The target was the bacterial mannose-6-phosphate isomerase type II C-terminal domain-containing protein.

Target sequence: MANRVERPWGWFENLGSGDGYQVKRLCIHAGQRISLQRHRHRLEHWVVVAGDGELECDGERIAAAPGTTLLVPCGAIHRASAGPSDLLIVEVQRGDLLSEDDIERLADDYQRAPQP

Starting antibody Fv, numbered sequentially along each chain: VH: EVQLQQSGPELVQPGASVKISCKTSGYTYDHYKTHWVKQSHGKSLEWIGGIREHNGKTSYKQSFKDKATLTVDKSSSTAYMELNSLTSEDSAVYYCATQFLEYWGQGTLVTVSA VL: DILLTQSPAILSVSPGERVSFSCRASQSEEGFLHWFQQRINGSPRLLIEYATNLASGIPSRFSGSGSGTDFTLTINSVESEDIADYYCQQEDRTLTTFGSGTKLEIK

This is the structural model for those sequences.
């Protein structure tokens, strides 16, 4: 049963959790991207399962295609951008605080980053 | 308690190299980055670069790319900075700091004597 | 590269006075701005995160404000222990820049 959380760029859903980890599926709609962001209390393992686009982490950019993986270390500034199709990512979050409040945005297409 | 313990002061001759160590204890973030910062006497702080402990990936300020080499020994939680081809302009205190610049080492004084 | 210009280079004030430190970034906003204190012979100490948020353990007489390219650190009532150099710092992706610094002196 899907328990999706809607976001301006698409949606995510929690697939499972346990002590010190949480598994999510993200859908970034075609042409959209998540905020340029970091986390203080978790790292993330990403696996692209469908679609195309670009992943950015620690200043490096790689093409996103099915099978692409990326480790996002704690504190690393990162972003995922969908190309012409929806980009689907399964992520494993590991850390001592697994909360949507642990998001520090540098830039955001949807005005959710701290404003001047 | 988080502690960054740096190696002691160095007195070196021009043209030599020096390697400074920074051992981190008590830090609970996984895969963290260590930063290195230079401060010449009476001058501002200058970021040199950073290194990830888990994979040794580095980033450098452009002006330091040919001066500094950052390495890490993951098993001992120790980061290293080597400065090569030393001149009097390299005389400074060098700091290491944790990923969010929230914990700093005590500094290592490097003096390049003529 | 982002250049952080702090002014003035030296502030000289009496105990109890309100003092403000200025930091100007050469480029807008795709980074995080923070403030640091460095006492003589000491390591830098984080004061303010994200322009406005006090770091853990920092006295409430310190505050930060500003956005875009113009940022201010304020000490509401200066104490003798506040004698130090003050730096703004900006981080962006993998790069970090410190400002030129402002020295606080107590008359």
């Amino acid at each position: 049963m899907a328990n999706r959380v809607e976001r301006p760029w698409g949606w995510f859903e929690n697939l499972g959790s346990g002590d010190g980890y949480q598994v999510k599926r993200l859908c970034i709609h075609a042409g959209q991207r998540i905020s340029l962001q970091r986390h203080r209390h978790r790292l993330e393992h990403w696996v692209v399962v469908a679609g195309d686009g670009e992943l950015e982490c620690d200043g490096e950019r790689i093409a996103a295609a099915p099978g692409t993986t990326l480790l996002v270390p704690c504190g690393a500034i990162h972003r995922a951008s969908a190309g012409p199709s929806d980009l689907l990512i399964v992520e494993v979050q590991r850390g001592d605080l697994l909360s949507e409040d642990d998001i520090e945005r540098l830039a955001d297409d949807y005005q959710r980053a701290p404003q001047p | 308690e988080v502690q960054l313990q740096q190696s002691g002061p160095e007195l070196v001759q021009p043209g030599a190299s020096v390697k400074i160590s920074c051992k981190t204890s008590g830090y609970t973030y996984d895969h963290y980055k260590t930063h290195w910062v230079k401060q010449s006497h009476g001058k501002s702080l200058e970021w040199i670069g950073g290194i990830r402990e888990h994979n040794g990936k580095t980033s450098y300020k452009q002006s330091f790319k040919d001066k500094a080499t950052l390495t890490v020994d993951k098993s001992s939680s120790t980061a290293y900075m080597e400065l090569n081809s030393l001149t009097s302009e390299d005389s400074a205190v060098y700091y290491c700091a944790t990923q969010f610049l929230e914990y700093w080492g005590q500094g290592t004084l490097v003096t390049v004597s003529a | 590269d982002i250049l952080l210009t702090q002014s003035p280079a030296i502030l000289s004030v009496s105990p109890g006075e309100r003092v403000s430190f200025s930091c100007r970034a050469s480029q807008s906003e795709e980074g995080f701005l923070h403030w640091f204190q460095q006492r003589i012979n000491g390591s830098p100490r984080l004061l303010i995160e994200y322009a406005t948020n006090l770091a853990s353990g920092i006295p409430s007489r310190f505050s930060g404000s500003g956005s875009g390219t113009d940022f201010t650190l304020t000490i509401n009532s200066v104490e003798s222990e506040d004698i130090a150099d003050y730096y703004c710092q900006q981080e962006d992706r993998t790069l970090t820049t410190f400002g030129s610094g402002t020295k606080l002196e107590i008359k």

All structures and effects on binding described here came from computation, not from experiment.

Trial 1 made the replacement heavy R52Q in CDR-H2. The arginine had formed a salt bridge with target D58, packed against P73 and hydrogen-bonded to the C74 backbone. Predicted binding was much weaker, and the starting design remained the baseline. The variant had no reliable pose. Glutamine, shorter and neutral, may have been unable to hold the target's D58.

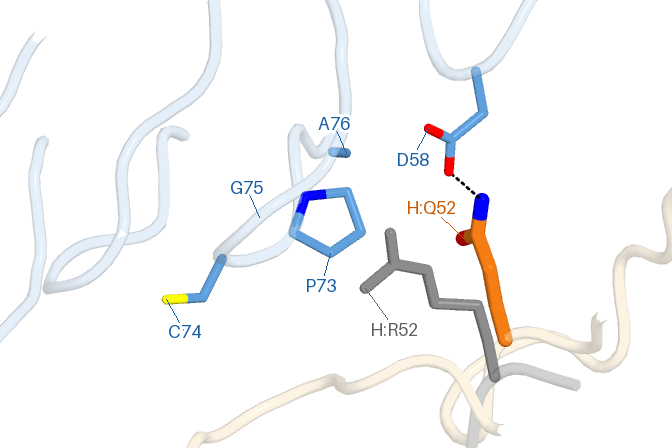
Heavy R52Q near target D58, P73 and C74, with the old side chain gray, the new one orange and target residues blue. Dashes in these pictures mark polar contacts in a single prediction; some don't hold up in repeat predictions, and the text doesn't count them.

Trial 2 combined heavy Y29L+R52V. Y29, in CDR-H1, had rested against target R40 and C74 and hydrogen-bonded to the R40 backbone, while R52 held D58. The modelled interface deteriorated sharply, and the pair was discarded. No dependable placement emerged. Neither aliphatic side chain could form hydrogen bonds, a plausible cause, although the two losses could not be separated.

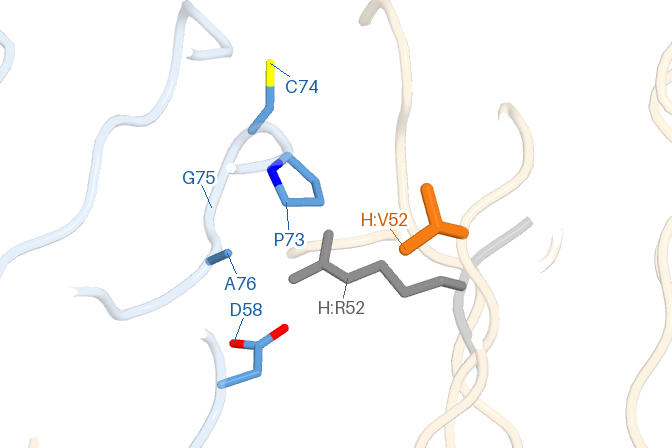
Heavy R52V beside target D58, P73 and C74.

Trial 3 tested light E49W, at a framework position whose glutamate had paired with target R40. Predicted binding weakened, so glutamate stayed. The tryptophan packed against target R40 and E104, but the salt bridge was gone, and neighbouring light Y50 lost its hydrogen bond to R40. Aromatic bulk apparently did not make up for a complementary charge.

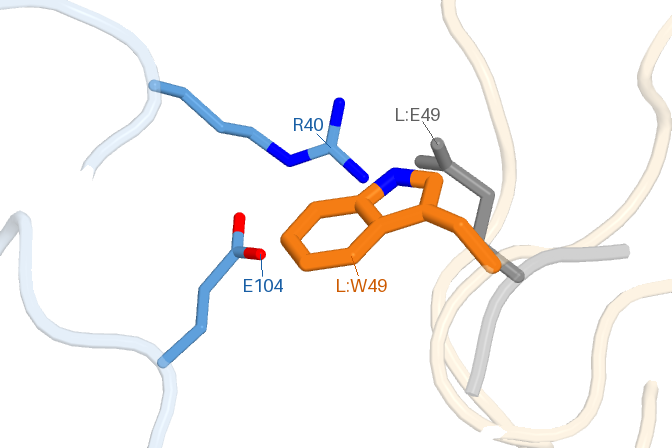
Light E49W with target R40 and E104.

Trial 4 joined heavy Q99R+light E30Y. Heavy Q99, in CDR-H3, had hydrogen-bonded to the backbone of target C74, and light E30, in CDR-L1, had touched A107. Predicted binding fell steeply, and neither replacement was kept. The model could not settle on a pose, so there were no contacts to interpret. Both replacements made the binder more positive, which may have suited a surface bearing R38 and R40 poorly.

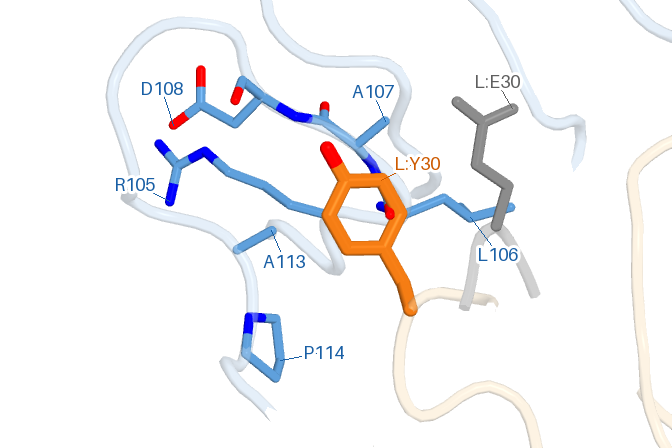
Light E30Y near target R105, L106 and A107, with the variant superposed on the earlier design's pose.

Trial 5 tried heavy R52K, keeping the positive charge of the arginine that contacted target D58, P73 and C74. Predicted binding was far weaker, and the baseline stood. The pose was again uncertain. Charge alone was evidently insufficient, perhaps because lysine's small amino tip could not reproduce the hydrogen-bonding geometry of arginine's flat guanidinium group.

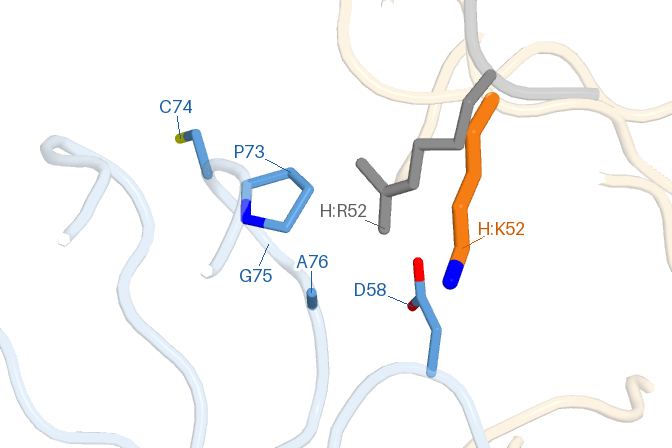
Heavy R52K near target D58, P73 and C74, overlaid on the pose of the earlier design.

Trial 6 paired heavy R52H+light Y50K. Heavy R52 had bridged to target D58, while light Y50, in CDR-L2, had hydrogen-bonded to R38, R40 and E104 and packed against E104. The modelled interface was about as good as before, and the baseline was retained. H52 hydrogen-bonded to target D58 and still touched P73, and K50 formed a salt bridge with E104. Heavy Q99 gained contact with target G75, while light F32 left R105 and light T94 left D58. Histidine may have preserved the essential link to D58, though K50 could also have offset a loss.

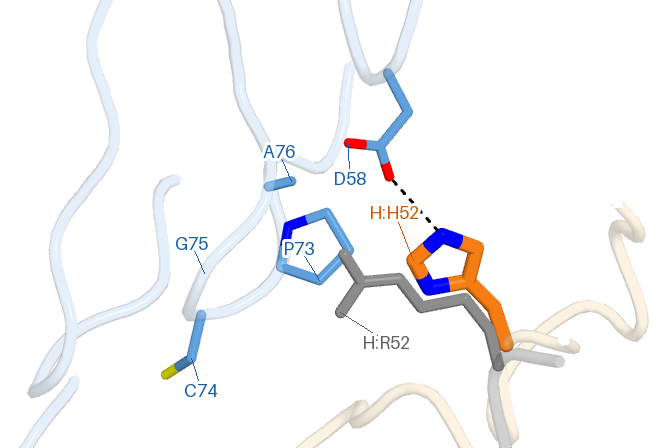
Heavy R52H among target D58, P73 and C74.

Trial 7 made heavy Y29R+F100Y. Y29 had lain against target R40 and C74, with a hydrogen bond to the R40 backbone, and F100, in CDR-H3, had packed on R38, R40 and G75. The modelled interface deteriorated, and the pair was dropped. R29 kept the backbone bond but not the packing, Y100 made the same contacts as phenylalanine, and heavy D30 lost its salt bridge to target R94. The missing ring at heavy 29 or the broken bridge could have been responsible, but the added hydroxyl was not ruled out.

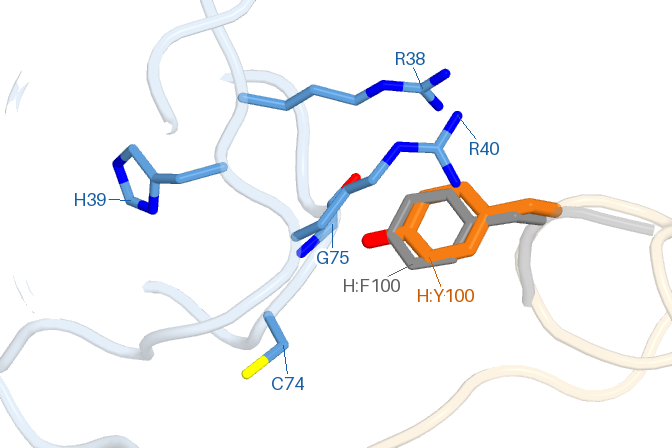
Heavy F100Y with target R38, R40 and G75.

Trial 8 introduced heavy D30E+light G31L. Heavy D30, in CDR-H1, had packed against target L43 and paired with R94, whereas light G31, in CDR-L1, had only grazed L106. Predicted binding was stronger, and this variant became the baseline. E30 kept the aspartate's contacts, L31 still only brushed target L106, and light T94 lost contact with D58. These contacts did not explain the gain. The longer acid might have reached R94 more comfortably, or leucine might have stiffened its loop, but neither was tested alone.

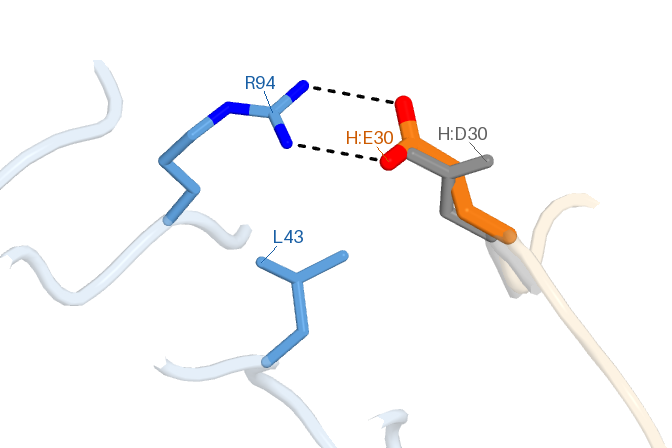
Heavy D30E next to target L43 and R94.

Trial 9 combined heavy R52F+light F32E. Heavy R52 had engaged target D58, P73 and C74, and light F32, in CDR-L1, had packed against R38, E104, R105 and L106. The modelled interface deteriorated badly, leaving the baseline unchanged. No trustworthy pose was found. Phenylalanine offered target D58 no polar partner, and glutamate traded a broad ring for a negative charge near E104, so either could have done the damage.

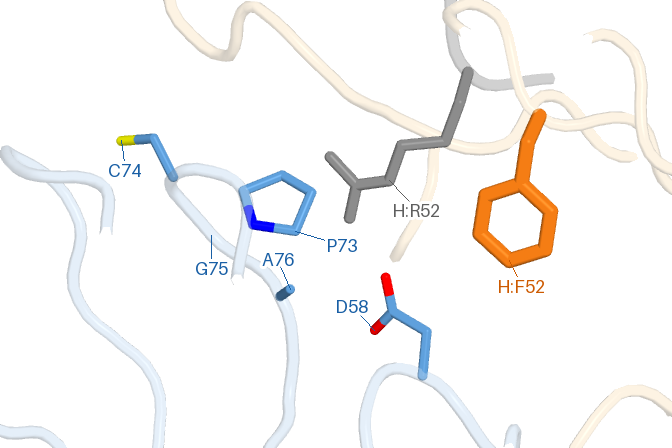
Heavy R52F beside target D58, P73 and C74.

Trial 10 tested light L31D+R93V. L31 had skimmed target L106. R93, in CDR-L3, had packed on L36 and E56 and formed a salt bridge with E56, while lying close to the like charges of R61 and R79. Predicted binding was weaker, and both replacements were set aside. D31 hardly reached target P114, and V93 touched I77 instead. Light S28 gained target P116, but heavy Y29, heavy F100 and light E30 lost packing on R40, R38 and A107, respectively. The E56 bridge may have been worth more than relief from repulsion, though D31 could have contributed.

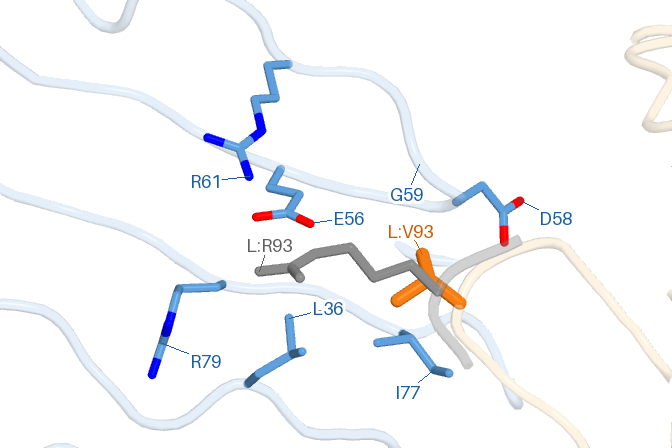
Light R93V among target L36, E56, R61, I77 and R79.

Trial 11 joined heavy Q99E+light Y50D. Heavy Q99 had hydrogen-bonded to the target C74 backbone, and light Y50 to R38, R40 and E104. The modelled interface improved, and the pair entered the baseline. E99 packed against target G75, while D50 made no lasting contact. Heavy H54 gained target L71 and light E30 gained L36, but heavy R52 lost its bond to the C74 backbone. With hydrogen bonds lost, the contacts gave no clear explanation. Extra negative charge may have complemented target R38 and R40 from a distance.

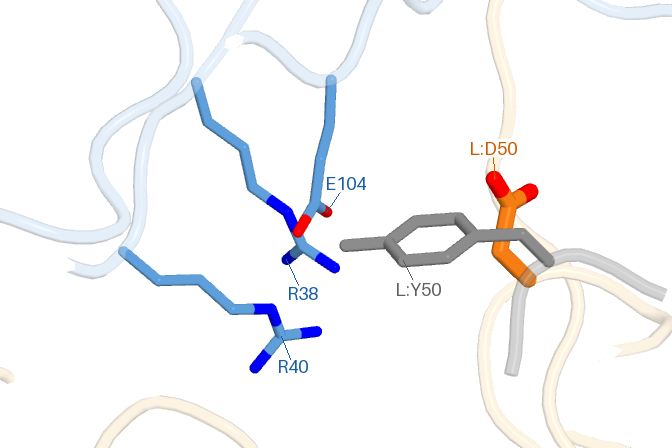
Light Y50D near target R38, R40 and E104.

Trial 12 made heavy H54W+F100Y. H54, in CDR-H2, had touched target L71, and F100 had rested on R38, R40 and G75. Predicted binding weakened, so the baseline held. W54 still touched only target L71. Y100 gained a hydrogen bond to the G75 backbone but lost R38, and heavy Y29 lost its bond to the R40 backbone. The larger side chains may have disturbed the fit. Both trials containing Y100 had fared worse, but each included another replacement.

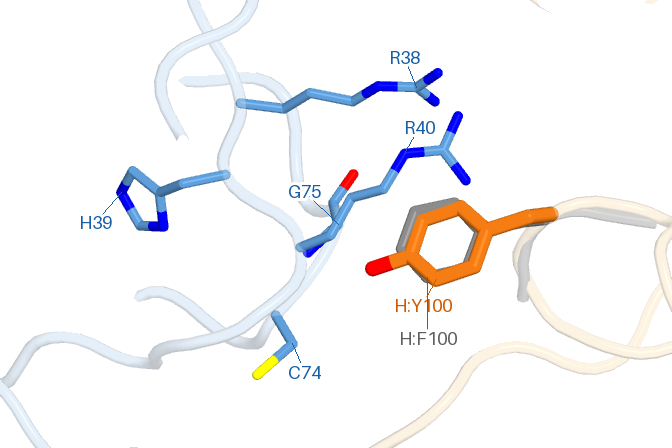
Heavy F100Y alongside target R38, R40 and G75.

Trial 13 applied light D50Y, returning tyrosine to a position where aspartate had no stable target contact. Predicted binding grew stronger, and this design became the baseline. Y50 hydrogen-bonded to target R38 and packed against E104, although heavy H54 lost L71, light E30 lost L36 and light T94 lost G59. The ring probably reached partners that the short acid could not. This design differed from the trial 8 baseline only by heavy Q99E, which showed that E99 was favorable and suggested that trial 11 had gained despite D50.

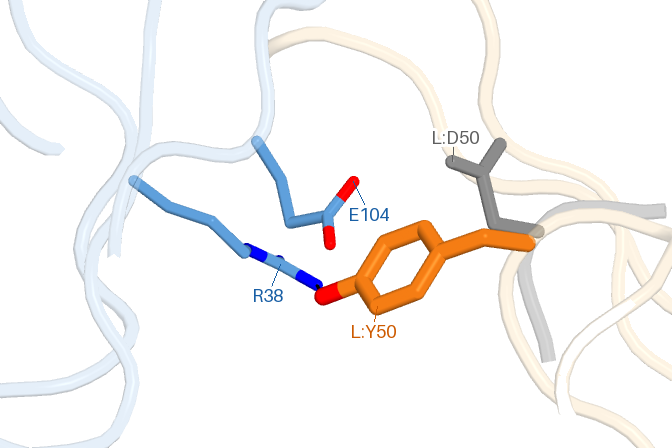
Light D50Y with target R38 and E104.

Trial 14 paired heavy R52M+light R93Q. Heavy R52 had bridged to target D58 and touched P73, and light R93 had bridged to E56 and touched L36. Predicted binding was much weaker, and the variant was not adopted. M52 kept only P73, while Q93 hydrogen-bonded to target E56 and the G59 backbone and packed on G59 and I77. The binder shifted, taking heavy Y29 from target R40 and C74 to G95, and bringing heavy T28 to D96 and heavy H54 to L71. Removing both salt bridges together probably loosened the original placement.

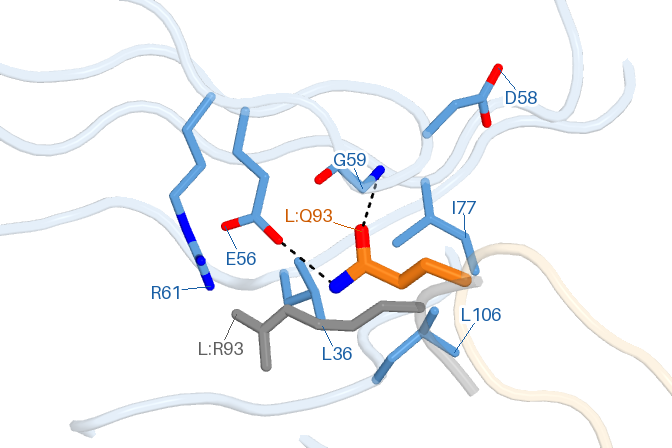
Light R93Q among target L36, E56, G59 and I77.

Trial 15 tried heavy K57R in CDR-H2. The lysine had packed against target E60, formed a salt bridge with it and hydrogen-bonded to the D58 backbone. Predicted binding was essentially unchanged, and lysine was retained. R57 kept the E60 contacts without the backbone bond, suggesting that either positive side chain could serve here.

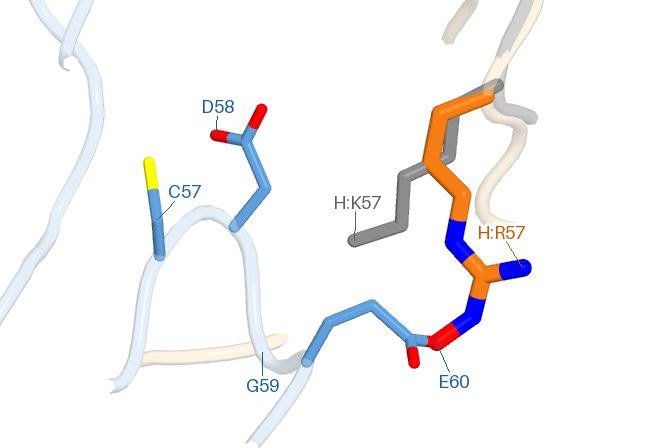
Heavy K57R near target D58 and E60.

The best design was the baseline from trial 13, carrying heavy D30E+heavy Q99E+light G31L. It had a confidently modelled interface and much stronger predicted binding than the start.

Final sequence: VH: EVQLQQSGPELVQPGASVKISCKTSGYTYEHYKTHWVKQSHGKSLEWIGGIREHNGKTSYKQSFKDKATLTVDKSSSTAYMELNSLTSEDSAVYYCATEFLEYWGQGTLVTVSA VL: DILLTQSPAILSVSPGERVSFSCRASQSEELFLHWFQQRINGSPRLLIEYATNLASGIPSRFSGSGSGTDFTLTINSVESEDIADYYCQQEDRTLTTFGSGTKLEIK

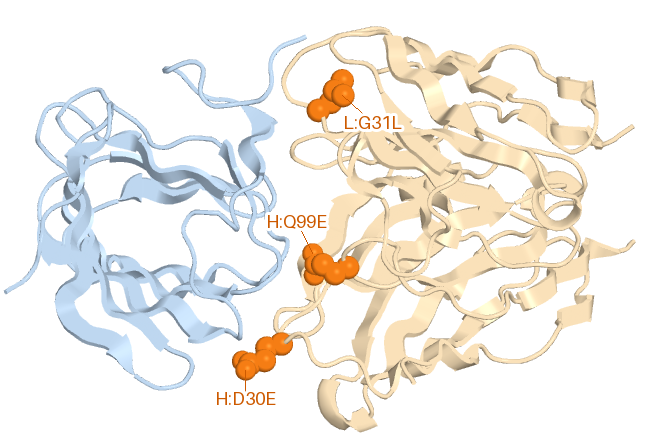
The whole final complex, with the target pale blue, the binder pale orange and side chains that differ from the start as orange spheres.

Overall, the predictions favored matching this target's charges individually. Its acidic D58, E60 and E56 were met by heavy R52, lysine or arginine at heavy 57, and light R93. Its basic R40, R38 and R94 were met by light E49, light E91 and heavy E30, although light 91 was never varied. Aromatic packing came from heavy Y29 and F100 around the target's R40 and C74–G75 loops, and from light F32 and Y50 around R38 and E104. Glutamate was preferred to glutamine at heavy 99, while light L31 was favored only together with heavy E30.

The predictions argued most clearly against glutamine or lysine at heavy 52, tryptophan at light 49 and aspartate at light 50. Heavy R52 appeared especially demanding, since the only tolerated alternative was histidine, which kept a bond to target D58 and came with light K50. Paired trials also cautioned, less conclusively, against hydrophobic residues at heavy 52, arginine at heavy 99, tyrosine at heavy 100, neutralizing light R93, and removing the rings at heavy 29 or light 32.